A lone phenylalanine is the only aromatic residue at this site on the DUF732 domain-containing protein from Epidermidibacterium keratini. Around it lie small aliphatic side chains, acidic residues and glycine-containing loops. The binder is an 87-residue helical minibinder. All structures and binding outcomes here come from computational prediction, not measurement.

Target sequence: MKKFAAAALVVAPMMLLAGCSKPSQDELHKSLVDDAEAQGAPPEVATAFADCAAPKLYEELSASSLNTIVENGLGPDTKVSEDDKKAGDKIVADCVTEAGG

Starting binder: GGGGLFAFIILIAIATSRYEVRKLLRRIEDSGDERARRLVERFAEIDREVEAKFREFKESGVDPEEAVAFFRRAYRDFLRELEEALQ

The two are predicted to dock like this:
């Protein structure tokens, strides 16, 4: 029985890393710039959006939601928890509005 | 509700269009063109229509890519007019 505890350590880190660690704030910022540019935003708009949104999203959203955003981008198909959707919606809307002046 | 994180592509399309309008309007204003005040007033009218339509699309659940196309068109003719004014 205790012999399986060592094998579980190898499996557990792989499963936990998928949902437990946040991306770096630099990774999040780059992902947000890339997402805005992919939608046709000029670099100035994309950077202003990411400068506003990255620190706020990083602080308020779960690691799982942040990883989903980095991996899949911001879009209608991006699935996050209901609470994180509400917080993220407000942050994204506020920061895009600021970026567009 | 219909708003939120997943309205991003629509909001970026609006913000990008507004950014481009503001760049051209600033150049027209800086040139001393007498049309600048009327063009600023038209921009404000377009913005009000866009804001009202965004609220409508958000509540009705319109396909996000169709909404993007609509909002890009809403500014397209005005952008063309501004570019012609700078010739």
């Amino acid at each position: 029985m205790k012999k399986f505890a060592a094998a579980a350590l190898v499996v557990a880190p792989m499963m936990l890393l998928a949902g437990c660690s946040k991306p770096s704030q630099d990774e999040l910022h780059k992902s947000l710039v890339d997402d805005a540019e992919a939608q046709g935003a000029p670099p100035e708009v994309a950077t202003a959006f990411a400068d506003c949104a990255a620190p706020k999203l990083y602080e308020e959203l779960s690691a799982s939601s942040l990883n989903t955003i980095v991996e899949n981008g911001l879009g209608p198909d991006t699935k996050v928890s209901e609470d994180d959707k509400k917080a993220g919606d407000k942050i994204v809307a506020d920061c895009v509005t600021e970026a567009g002046g | 509700g219909g708003g939120g994180l997943f309205a991003f592509i629509i909001l970026i399309a609006i913000a990008t269009s507004r950014y481009e309008v503001r760049k051209l309007l600033r150049r027209i204003e800086d040139s001393g063109d007498e049309r600048a005040r009327r063009l600023v007033e038209r921009f404000a009218e377009i913005d009000r229509e866009v804001e009202a339509k965004f609220r409508e699309f958000k509540e009705s659940g319109v396909d996000p890519e169709e909404a993007v196309a609509f909002f890009r068109r809403a500014y397209r003719d005005f952008l063309r007019e501004l570019e012609e004014a700078l010739q």

The binder's first helix forms most of the starting interface, with its Phe8 against the target's Phe49 and its Ile12 against the target's Ala36, Gln39 and Val96. Each candidate is built on and compared with the running best, initially the starting binder. Substituted residues belong to the binder, and their contact partners to the target.

## Candidate 1

Arg18 to Lys replaces a first-helix residue that hydrogen-bonds to the backbone of Gly100. Predicted affinity is essentially unchanged, and the running best stays. Lysine only grazes Gly100 and Gly101, suggesting that the hydrogen bond contributes little.

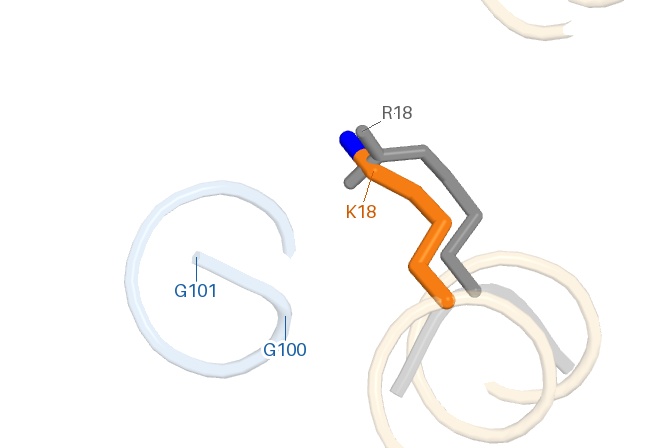
Arg18 to Lys near Gly100 and Gly101, with the old side chain gray, the new one orange and target residues blue. These views use one predicted model apiece and draw its polar contacts as dashes; the text follows the consensus of the predictions, so the two can differ.

## Candidate 2

Tyr19, also in the first helix, rests on Pro42, Glu44 and Val45, and is changed to Phe. Predicted binding holds steady, so tyrosine remains. Phenylalanine meets the same residues, implying that the hydroxyl is dispensable.

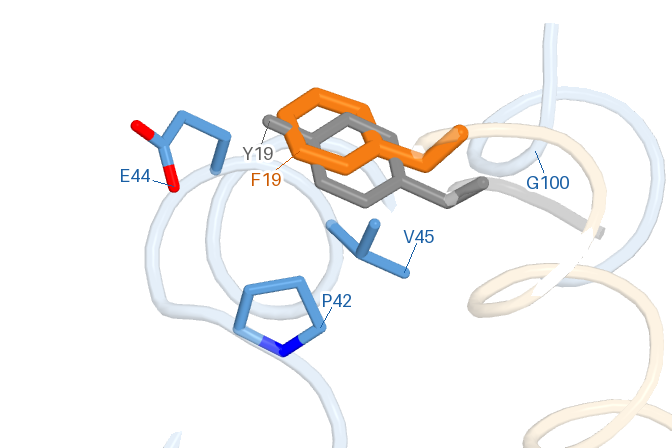
Tyr19 to Phe, with Pro42, Glu44 and Val45.

## Candidate 3

Arg18 to Thr is paired with Arg72 to Tyr. Arg18 hydrogen-bonds to Gly100, while Arg72, in the third helix, brushes Gln39. The pair is predicted to weaken binding and is discarded. Thr18 only skims Gly100, and Tyr72 remains marginal at Gln39. Removing both positive charges near an acidic target may be costly, but the substitutions' effects cannot be separated.

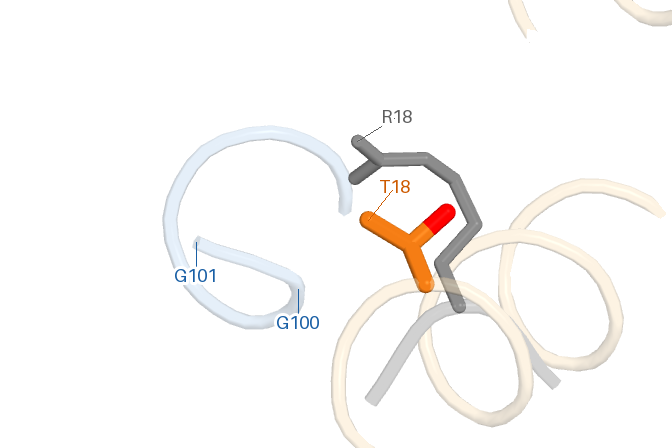
Arg18 to Thr, with Gly100 and Gly101.

## Candidate 4

Gly4 to His adds a side chain in the N-terminal loop, where glycine has little contact with Asp89. Predicted affinity stays level, and glycine is retained. Histidine lies against Asp89 and hydrogen-bonds to it, a gain perhaps offset by the cost of ordering a flexible loop.

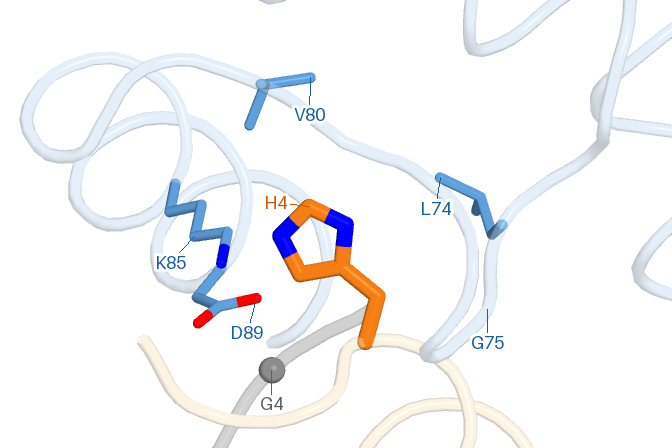
Gly4 to His near Lys85 and Asp89, with the old binder overlaid on the new pose.

## Candidate 5

Arg72, at the fringe of Gln39, becomes Phe. The predicted stability of the complex hardly moves, leaving the running best in place. Phenylalanine finds no lasting contact, so this position seems to add little here.

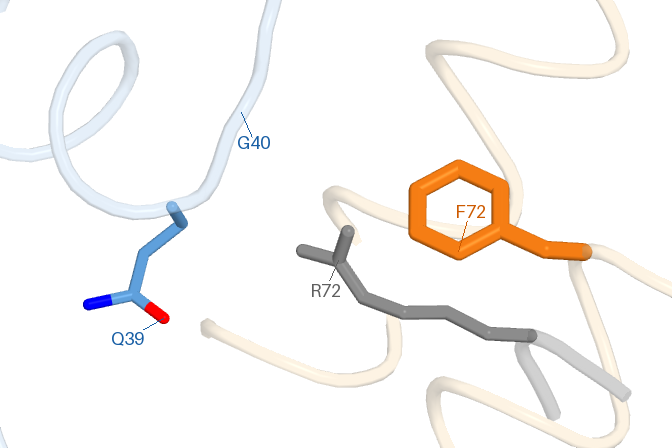
Arg72 to Phe, with Gln39 and Gly40.

## Candidate 6

Leu11 to Phe alters a first-helix residue seated on Ala93 and Val96. Predicted affinity falls, and leucine stays. The ring reaches the same partners but may fit their small side chains less well.

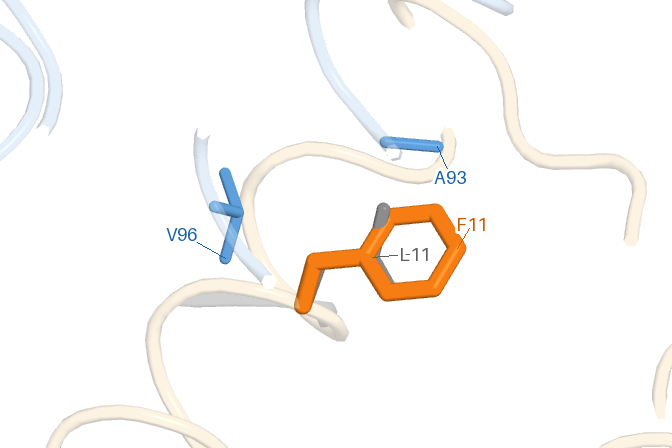
Leu11 to Phe, with Ala93 and Val96.

## Candidate 7

Tyr19 to Leu exchanges the ring covering Pro42, Glu44 and Val45 for an aliphatic group. This is predicted to destabilize the complex and is not adopted. Leucine retains only Val45, probably because it lacks the breadth of a ring.

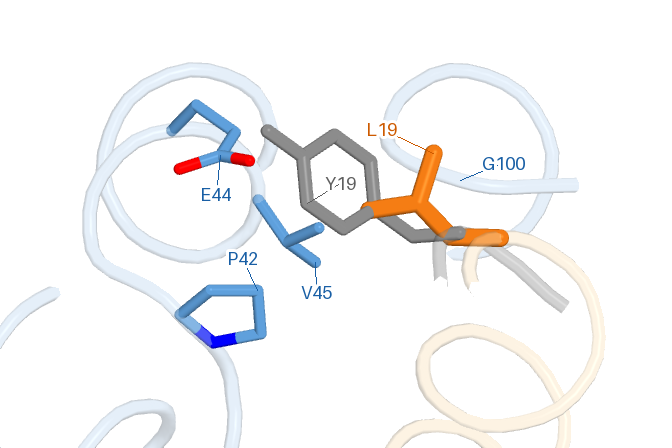
Tyr19 to Leu, with Pro42, Glu44 and Val45.

## Candidate 8

Tyr19 to Ile places a beta-branched side chain at the same patch. Binding is predicted to weaken, and tyrosine is kept. Isoleucine contacts Val45 and Gly100 but leaves Pro42 and Glu44. Elsewhere, the binder's Ile12 loses Ala36 and its Thr16 loses Pro42, while its Leu5 gains Ile69 and a backbone hydrogen bond with Gly75. As with leucine, loss of the ring's coverage is the likely cause.

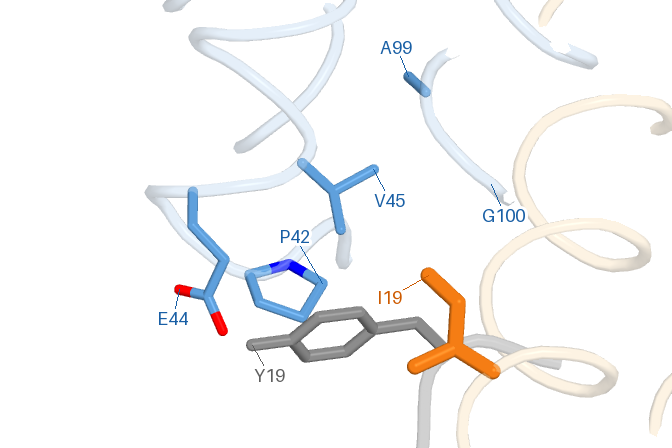
Tyr19 to Ile, with Pro42, Glu44, Val45 and Gly100.

## Candidate 9

Arg18 to Val puts a short nonpolar group in place of the hydrogen-bond donor to Gly100. No clear change in affinity is predicted, and arginine remains. Valine scarcely reaches Gly100, which again suggests that this bond is expendable.

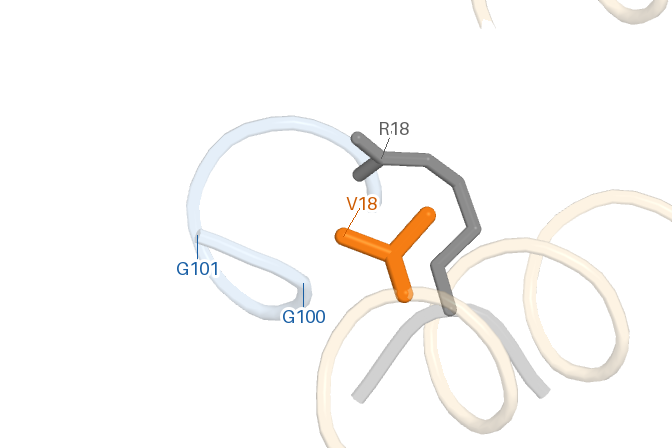
Arg18 to Val, with Gly100 and Gly101.

## Candidate 10

Ile9, which leans on Gln39 from the first helix, is changed to Lys. Predicted affinity rises, making this the running best. Lysine also lies against Gln39, so the contacts do not explain the gain. Its hydrocarbon stem may preserve packing while its charge suits the acidic surroundings.

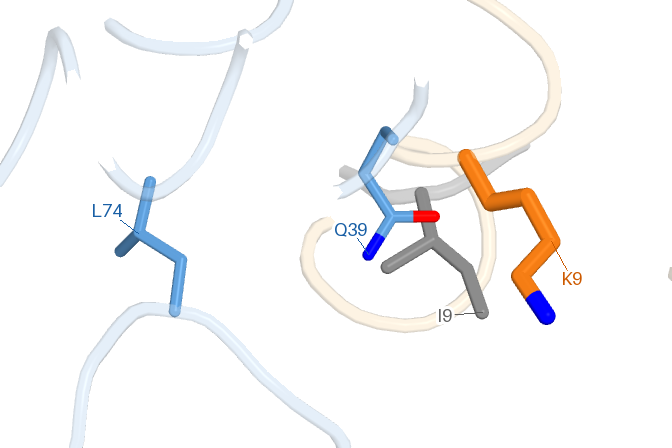
Ile9 to Lys, with Gln39 and Leu74.

## Candidate 11

Leu11 to Ile moves the branch point of the side chain on Ala93 and Val96. Predicted affinity falls sharply, and the substitution is dropped. Isoleucine keeps these partners, but the binder's Arg18 loses its hydrogen bonds to the backbone of Gly100 and, as modelled in the running best, Gly101. Its Tyr19 gains a backbone hydrogen bond with Gly100. Since Arg18 tolerates replacement and Phe11 also fares poorly, a close fit to leucine's shape is the likelier explanation.

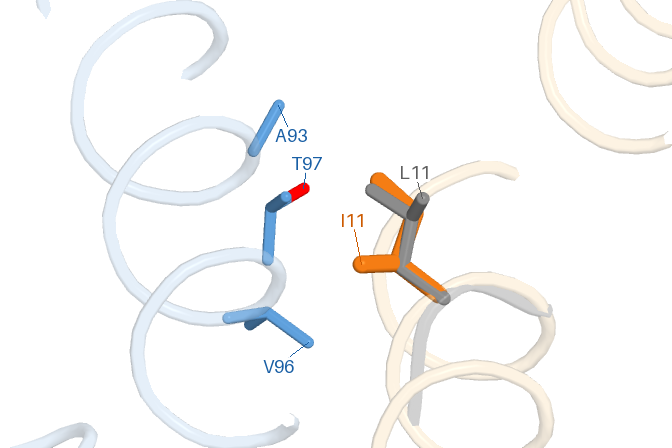
Leu11 to Ile, with Ala93, Val96 and Thr97.

## Candidate 12

Phe6 to Asp changes a residue at the start of the first helix with no persistent target contact. The substitution is predicted to stabilize the complex and joins Lys9 in the running best. Aspartate forms a salt bridge with Lys85, despite lying near the like-charged Asp89. The binder's Gly4 and Leu5 gain backbone hydrogen bonds to Asp89, and Leu5 settles against Lys85. The salt bridge plausibly helps anchor this loop.

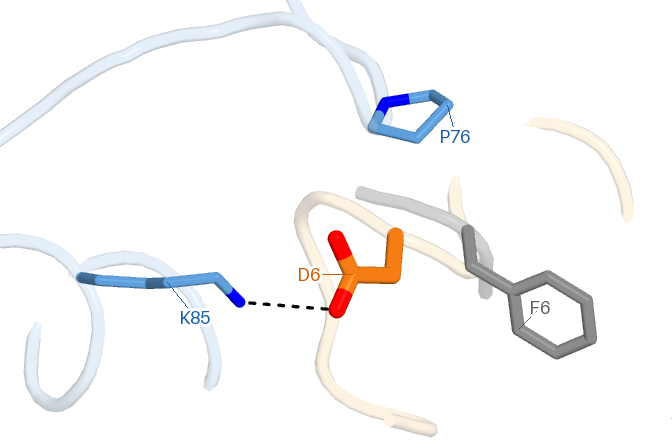
Phe6 to Asp, with Pro76 and Lys85.

## Candidate 13

The binder's Ala36, in its second helix and without stable target contact, becomes Leu. Predicted affinity falls, so alanine is retained. Leucine is also clear of the target, leaving the loss unexplained by contacts; it may disturb the binder's own packing.

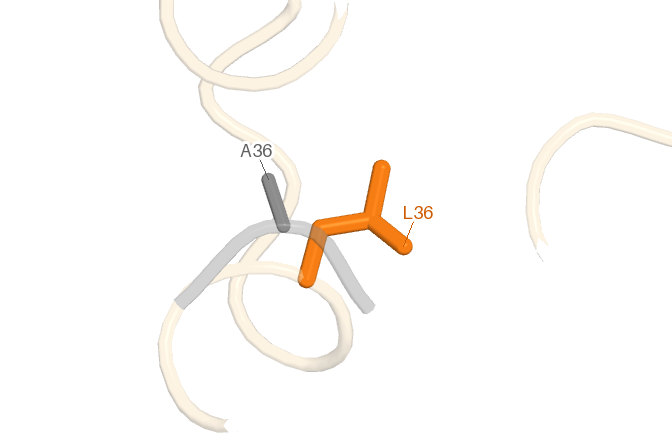
Binder Ala36 to Leu, with no target residue close enough to draw.

## Candidate 14

Phe8 to Trp accompanies Arg18 to Ser. Phe8 nestles among the target's Asp35, Ala36, Gln39, Phe49, Leu74, Val92 and Val96, while Arg18 hydrogen-bonds to the backbone of Gly100 and Gly101. The pair is predicted to weaken binding greatly and is set aside. Trp8 keeps those neighbors and adds Gly75. Ser18 bonds only to Gly100, with which the binder's Tyr19 gains a backbone hydrogen bond. Given the tolerance at position 18, crowding by tryptophan is plausible, although neither substitution is tested alone.

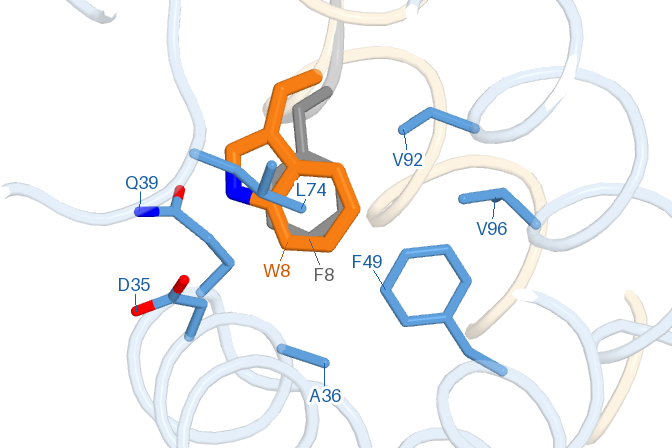
Phe8 to Trp, with target residues including Ala36, Phe49, Leu74, Val92 and Val96.

## Candidate 15

Leu5 to Ile is combined with Thr16 to Ser. In the loop, Leu5 contacts Lys85 and Asp89 and hydrogen-bonds to Asp89 through its backbone; in the first helix, Thr16 rests on Pro42. The pair is predicted to strengthen binding, and both enter the running best. Ile5 keeps the Asp89 bond, packs against Leu74, Thr78, Gly88 and Asp89, and adds a backbone hydrogen bond with Gly75. Ser16 only brushes Gly40, Ala41, Pro42 and Val45. A better-seated loop could account for the gain, but the smaller Ser16 may also contribute.

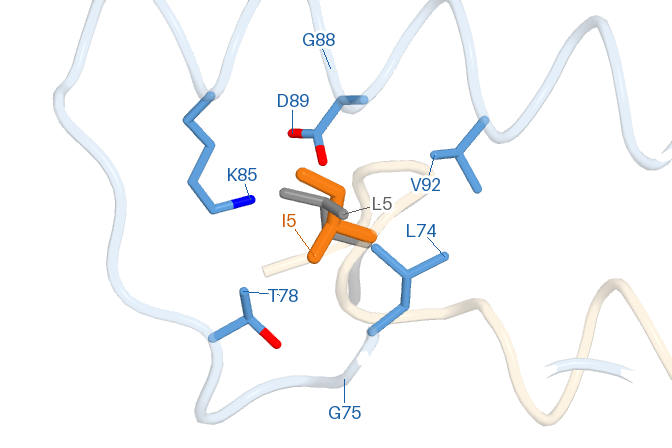
Leu5 to Ile, with Leu74, Gly75, Thr78, Gly88 and Asp89.

## Candidate 16

Gly1 to Asn is made with Tyr19 to Phe. The terminal glycine has no sustained target contact, and Tyr19 covers Pro42, Glu44 and Val45. Predicted affinity is about the same, and neither substitution is carried forward. Asn1 stays free while Phe19 preserves the ring's contacts, consistent with candidate 2.

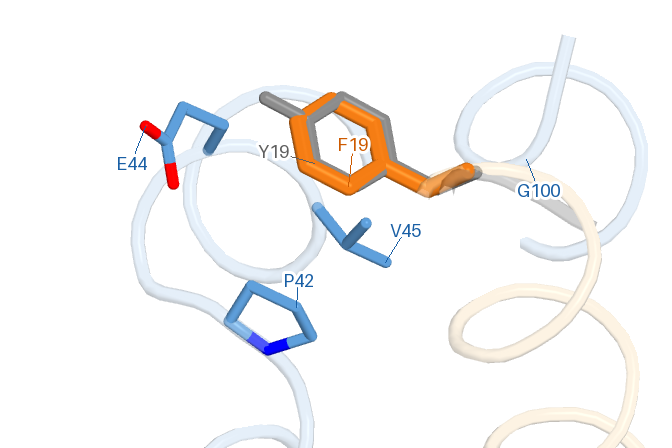
Tyr19 to Phe in candidate 16, with Pro42, Glu44 and Val45.

## What the target favors

Candidate 15 is the overall best, carrying Leu5 to Ile, Phe6 to Asp, Ile9 to Lys and Thr16 to Ser. Its interface is modelled with confidence, and its predicted binding is far stronger than the starting binder's.

Final binder: GGGGIDAFKILIAIASSRYEVRKLLRRIEDSGDERARRLVERFAEIDREVEAKFREFKESGVDPEEAVAFFRRAYRDFLRELEEALQ

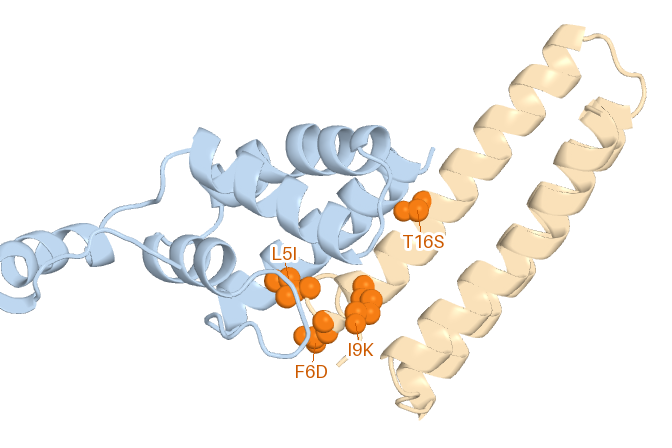
The final complex, with the target pale blue, the binder pale orange and substituted side chains as orange spheres.

The predictions favor a hydrophobic helix face, with the binder's Phe8 against the target's Phe49, Leu11 on Ala93 and Val96, and the unvaried Ile12 between Gln39 and Val96. Position 19 calls for an aromatic ring, Tyr or Phe, over Pro42, Glu44 and Val45. At the edges, they favor Asp6 opposite Lys85, Lys9 beside Gln39, and Ile5 near Leu74 together with Ser16. Positions 4, 18 and 72 tolerate the single substitutions tried.

They disfavor Phe or Ile at binder position 11, Leu or Ile at 19, and Leu at 36. The pairings of Trp8 with Ser18 and of Thr18 with Tyr72 are also predicted to weaken binding.